The target is an FeS cluster biogenesis domain-containing protein from Pseudonocardiales.

Target sequence: MIGARGLPWVGMLAITDNAAEAIKSLTANADLPEGGGLRIAATNPDQGLELSLAAQPVEQDTVLSGDGVSVFLEATAAQVLDDMVLDVQPITTAEGNEELRFAIAPQAPEGASEG

Starting minibinder: SSERERLEKRFRKFLSELVKELKKLNIKYQLVSLEFMREGRLYSIYNLFFKVEKNGEPVLFMLMGAIPDSEEDFEKMLKEFKKEFEKKLKKALN

This is the structural model for those sequences.
Amino acid sequence: MIGARGLPWVGMLAITDNAAEAIKSLTANADLPEGGGLRIAATNPDQGLELSLAAQPVEQDTVLSGDGVSVFLEATAAQVLDDMVLDVQPITTAEGNEELRFAIAPQAPEGASEG
Amino acid sequence: SSERERLEKRFRKFLSELVKELKKLNIKYQLVSLEFMREGRLYSIYNLFFKVEKNGEPVLFMLMGAIPDSEEDFEKMLKEFKKEFEKKLKKALN
């Protein structure tokens, strides 16, 4: 249970339950050892992000873990993804295969979505 | 933009054709993508993962592509993506 006393989780990427399940499946299919996970890096601000699968984090990665799922954020990616949410929508291709489509969006401001 | 949507559609069709080769060869694969908005620009990244057994050991191959902003860059990206795919597929079959 997080800080419901107005202490929002600041400076971290949120991961939806659907995205966590997809990451768990992806790492299992890749035969990663326990502790492996999805790694997100930002090597060039003009190119966006890079996804990879890693058996362990790089030394300075920010590690997000829970429910048997790990996500590793390279230092620049951690800053870019601050206050964002990672979600996933499965997409069935024309050939009947499933594609994992991850998306990153801003988190809704806490208690202020009057929009 | 609608131009980006057209480029994405072509890339997805291209990926579908490559995946047909993996299916024909009974090679297990997974297609993963990430969409990310930054400074009003949408970035789309695709990773094609496939795994084959080589000398009794599983080997994971990973091929990443991104949807560029222009048709010229898109054609260049398609050439490189196909070349890398064929190279990795040949390595997997040897």

Nothing here is measured: all structures and effects on binding are computed predictions.

What happens when the starting binder, our first parent, takes S to N at position 16, L to M at 34, R to K at 38 and L to S at 42? In its first strand, L34 sits against target L49, L51 and F102 through I104, and R38 meets target P45. Helical S16 grazes target E95, while L42 has no lasting contact.

Result: The modelled interaction gets much weaker. The variant cannot be placed reliably on the target, and no single swap can be blamed.

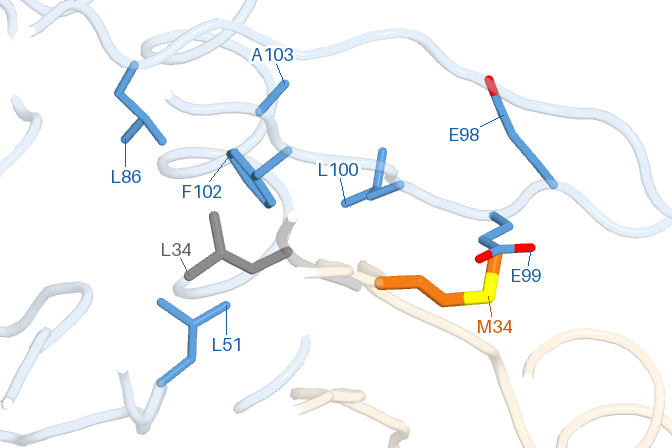
L to M at position 34, overlaid on the parent's pose, with the old side chain gray, the new one orange and target residues, including L51 and F102, blue. The close-ups each come from a single predicted structure, whose polar contacts are dashed; the text follows the consensus of the predictions, so the two can differ.

How about Q to D at position 30, I to V at 45, F to L at 49 and L to A at 60? The first three strand residues touch target L26, L49 and L53, respectively, and L60 brushes target A30 and L53.

Result: These swaps are expected to reduce affinity sharply. No dependable pose emerges, perhaps because shorter side chains cover the target's leucines poorly.

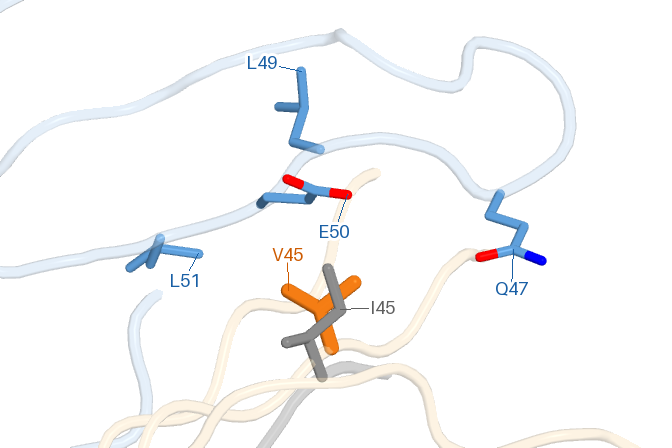
I to V at position 45, beside target L49 and L51.

What does R to F at position 12 do alone? This helix arginine forms a salt bridge with target E99 but also lies near the positive target R101.

Result: Predicted affinity falls steeply, and the placement becomes uncertain. Losing the salt bridge may cost more than relieving the repulsion gains.

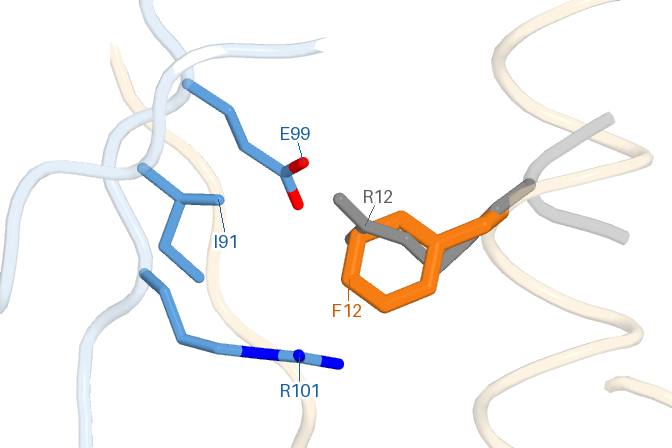
R to F at position 12, overlaid on the parent's pose near target E99 and R101.

What if we combine V to Y at position 32, E to M at 35, I to M at 45 and M to K at 64? Binder V32 touches target L26, L100 and F102, and E35 makes backbone hydrogen bonds with target F102 and I104. Binder I45 and M64 meet target L49 and E50, respectively.

Result: The modelled interaction gets weaker, with no trustworthy pose. Tyrosine might crowd the space valine fills, though its effect is not isolated.

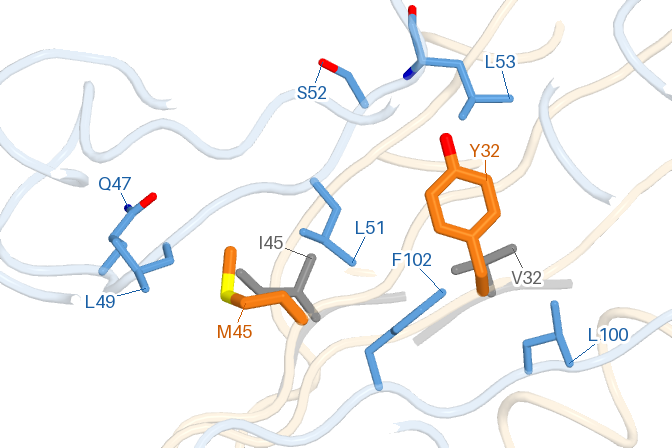
V to Y at position 32 and I to M at 45, with target L49, L100 and F102.

Does L to M at position 60 matter? This third-strand leucine only skims target A30 and L53.

Result: The swap is expected to enhance affinity greatly, and this variant becomes the parent. M60 settles against target A30, binder S16 rests on target E95, and binder Q30 replaces V32 against target L100. Flexible methionine may seat this version of the binder better.

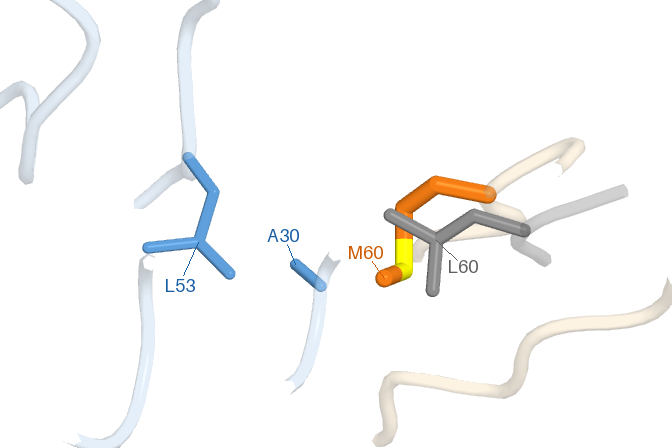
L to M at position 60, beside target A30 and L53.

What comes of E to D at position 35, M to F at 37, R to S at 41 and Y to F at 43? Binder E35 pairs with the target backbone, M37 and R41 graze target I104 and D46, respectively, and Y43 lies on target Q47 and G48.

Result: Expected affinity drops a long way. The binder adopts a different pose in which none of the four holds a contact, leaving the cause unclear.

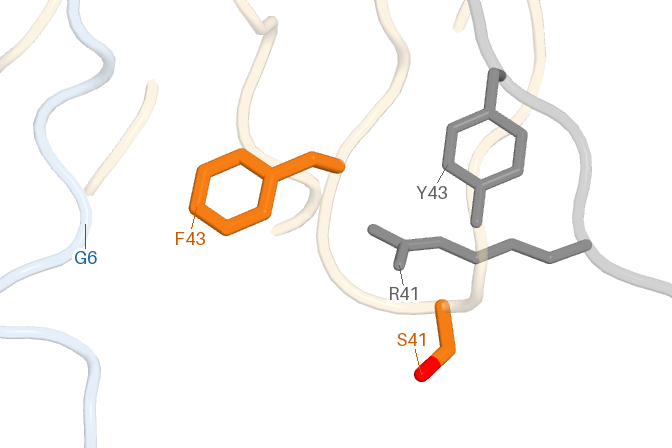
Y to F at position 43 and R to S at 41, with the parent overlaid on the new pose and target G6 drawn.

And Q to N at position 30? The parent's first-strand glutamine rests on target L26 and L100.

Result: The modelled interaction becomes far weaker and loses its well-defined pose. This parent may depend on glutamine's extra reach.

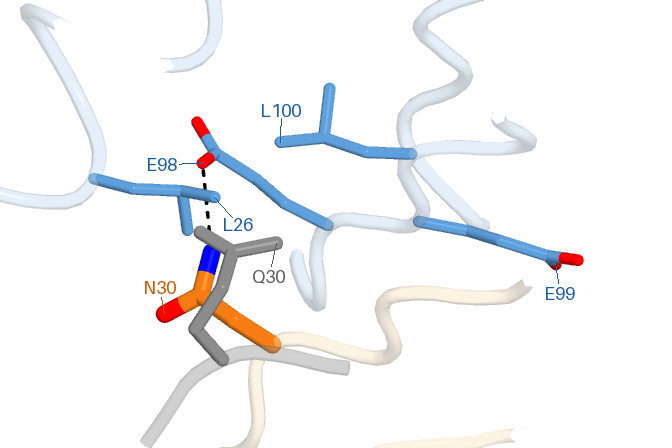
Q to N at position 30, near target L26 and L100.

How does S to N at position 16 fare alone? The helix serine touches target E95 and hydrogen bonds to target N97.

Result: It is expected to reduce affinity substantially. N16 keeps neither contact, the pose shifts, and binder F36 leaves target V80 and L81. The larger side chain probably fits poorly here.

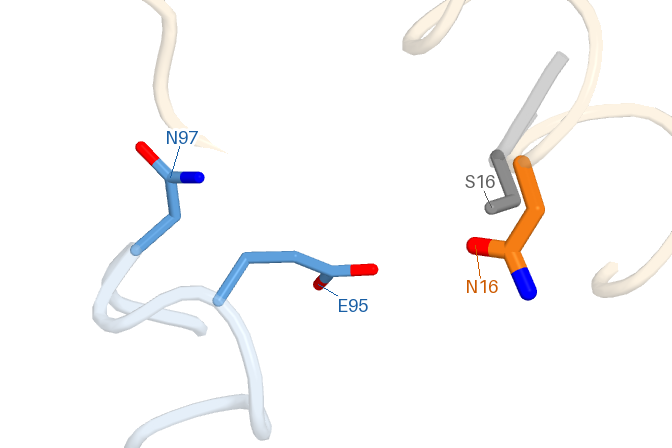
S to N at position 16, with target E95 and N97.

What about S to R at position 16, Y to H at 46 and A to Y at 66? Binder S16 engages target E95 and N97, while strand residues Y46 and A66 lightly touch target E99 and Q47, respectively.

Result: Predicted binding is much weaker, without a reliable placement. Added bulk at 16 or 66 is a plausible cause.

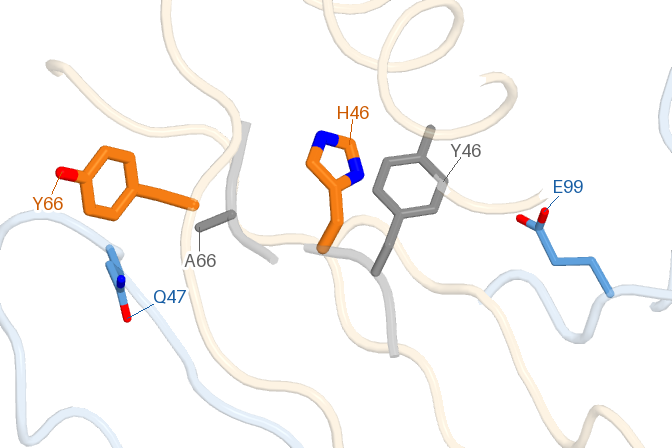
A to Y at position 66 and Y to H at 46, overlaid on the parent's pose near target Q47 and E99.

What follows from R to K at position 38? In this parent, the arginine leans on target V80.

Result: The modelled interaction weakens greatly. K38 finds no stable partner, binder F36 loses target L81, and binder I45 loses target L49. Since the charge is unchanged, arginine's length or flat tip probably matters.

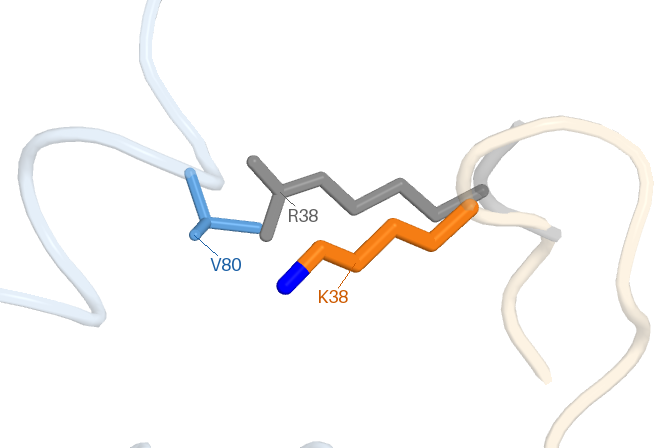
R to K at position 38, beside target V80.

What is the effect of L to G at position 34? This leucine nestles among target L49, L51 and F102 through I104.

Result: Expected affinity is essentially unchanged, so the parent stays. G34 only grazes target R101 and F102, and binder E35 loses its backbone bond to target I104. New contacts may compensate, including binder I45 on target L51 and a hydrogen bond from binder R38 to the backbone of target G48.

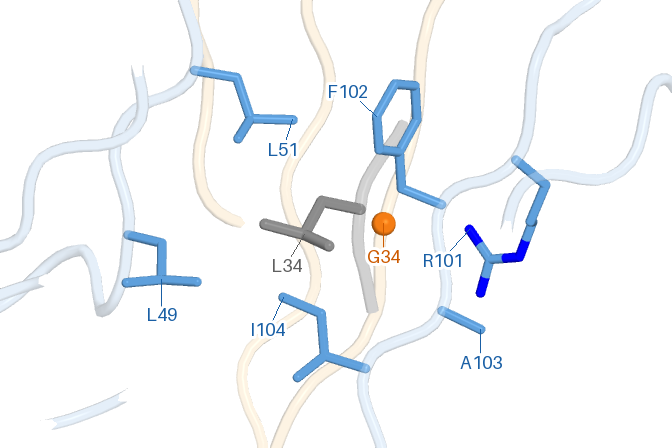
L to G at position 34, among target L49, L51, F102 and I104.

How do Q to N at position 30, L to T at 31, Y to F at 43 and M to Q at 62 behave together? Binder Q30 touches target L26 and L100, and L31 meets target N97 and E99 while bonding to the L100 backbone. Binder Y43 covers target Q47 and G48, and M62 covers target S52 and L53.

Result: The modelled interaction gets stronger, and all four swaps carry forward. Q62 adds a hydrogen bond to the backbone of target L53, F43 extends to target D46, and T31 preserves the backbone pairing. N30 keeps only target L26. That swap was unfavorable alone, so its companions apparently offset or accommodate it.

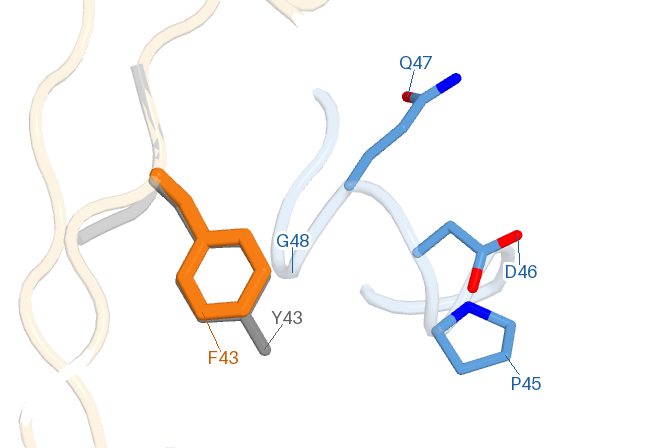
Y to F at position 43, against target P45 through G48.

What happens with N to F at position 30, S to Y at 33 and F to Y at 49? Binder N30 and F49 touch target L26 and L53, respectively. Binder S33 hydrogen bonds to target E99 and the backbone of L100 and F102.

Result: A large loss of affinity is predicted. F30 and Y49 keep their partners, while Y33 retains the backbone bonds and lies on target E99 and R101. Its lost bond to E99 and loosened helix contacts may contribute, but hardly explain so large a drop.

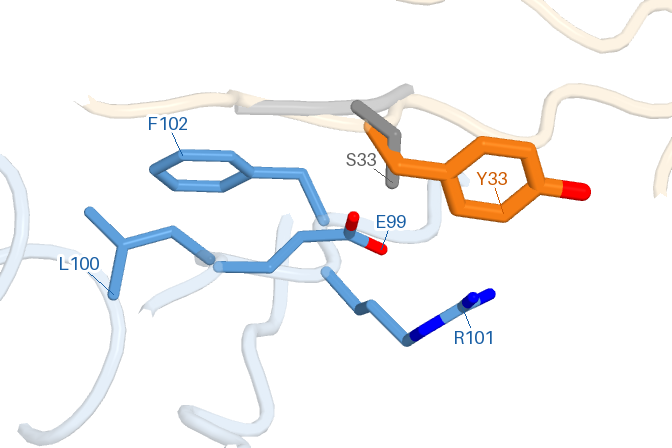
S to Y at position 33, along target E99 through F102.

What about N to F at position 47, M to L at 60 and A to V at 66? Second-strand N47 touches target L51 and hydrogen bonds to its backbone. In the third strand, M60 now meets target L53, and A66 meets target Q47.

Result: This set is expected to enhance affinity and becomes the parent. F47 lies across target E50 and L51, L60 touches target A30 and L53, and V66 stays on target Q47. Binder R38 gains a bond to the backbone of target A42. Greater nonpolar coverage may help, and leucine's return suggests that methionine's advantage depended on its surroundings.

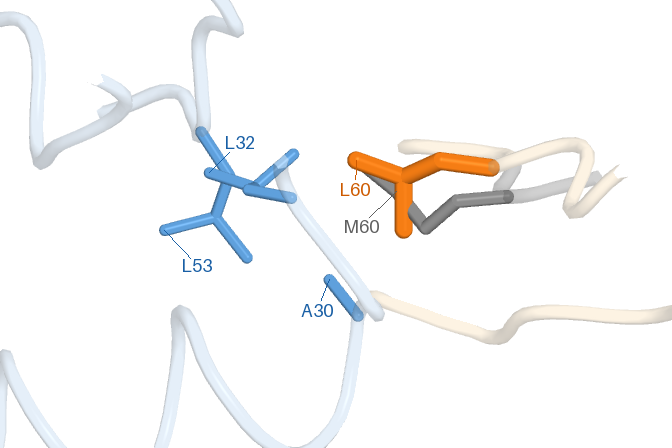
M to L at position 60, near target A30, L32 and L53.

Where do F to I at position 36, F to W at 43 and Y to V at 46 lead? Binder F36 contacts target L49, L81 and I104, F43 covers the target's D46 to G48 loop, and Y46 brushes target E99.

Result: The modelled interaction gets far weaker. W43 holds the loop, but I36 misses target L81 and V46 has no lasting partner. The missing ring at 36 is one possible cause.

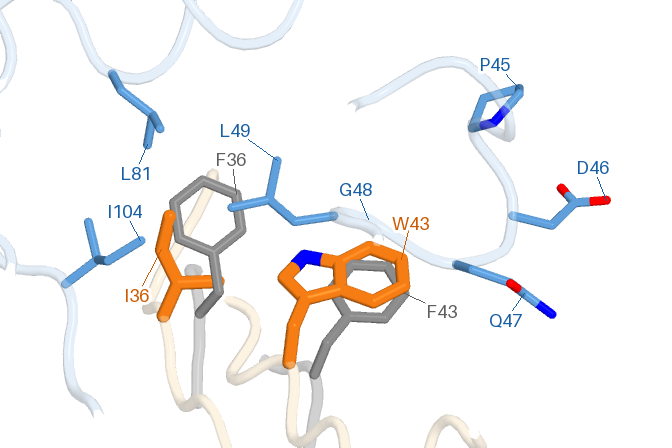
F to I at position 36 and F to W at 43, with target Q47, L49, L81 and I104.

What do R to A at position 12, F to Y at 47 and F to R at 49 bring? Binder R12 rests on target T93 near R101, while the two phenylalanines cover target E50 through L53.

Result: They are expected to reduce affinity severely, and no convincing pose remains. Placing a charge against the nonpolar target L53 may be part of the cost.

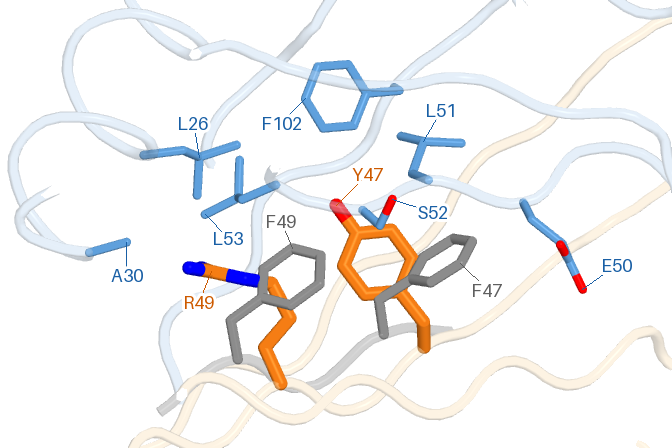
F to Y at position 47 and F to R at 49, along target E50 through L53.

And F to L at position 47 alone? The ring sits on target E50 and L51.

Result: Predicted affinity holds about level, and the parent is kept. L47 touches target L51 and S52, suggesting that a nonpolar side chain can serve here without a ring.

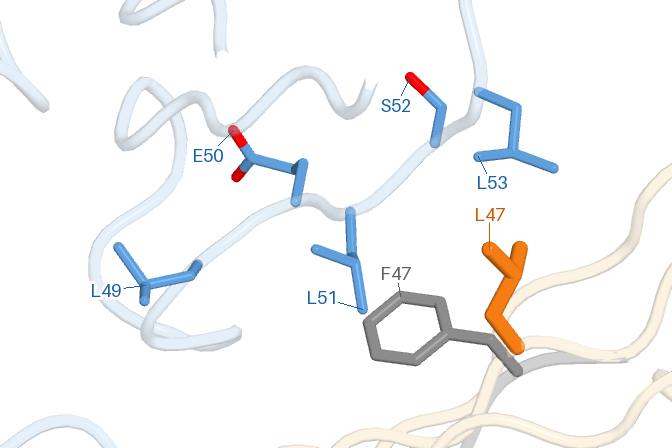
F to L at position 47, beside target E50, L51 and S52.

The best design overall carries N30, T31, F43, F47, Q62 and V66, and is predicted to bind far more strongly than the start.

Final sequence: SSERERLEKRFRKFLSELVKELKKLNIKYNTVSLEFMREGRLFSIYFLFFKVEKNGEPVLFQLMGVIPDSEEDFEKMLKEFKKEFEKKLKKALN

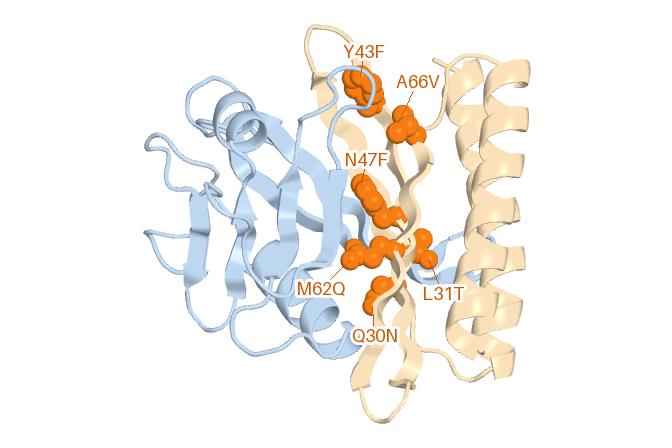
The final complex, with the target pale blue, the binder pale orange and side chains that differ from the start as orange spheres.

The predictions favor a binder strand whose backbone at 31 and 33 pairs with target L100 and F102, while nonpolar V32 and F36 cover the neighboring hydrophobic surface. Position 34 tolerates glycine despite leucine's broad contact. The second strand suits an aromatic at 43 over the target's D46 to G48 loop and nonpolar side chains at 45, 47 and 49 along target L49 through L53. The third suits leucine or methionine at 60, depending on context, a hydrogen-bonding glutamine at 62 and a compact residue at 66. Several of these preferences rest on grouped swaps.

Single swaps argue for keeping arginine at 12 and 38 and a small serine at 16, and against shortening Q30 on its own. More tentatively, the predictions disfavor bulky rings at 32, 33 and 66, a smaller residue at 36 and a charge at 49.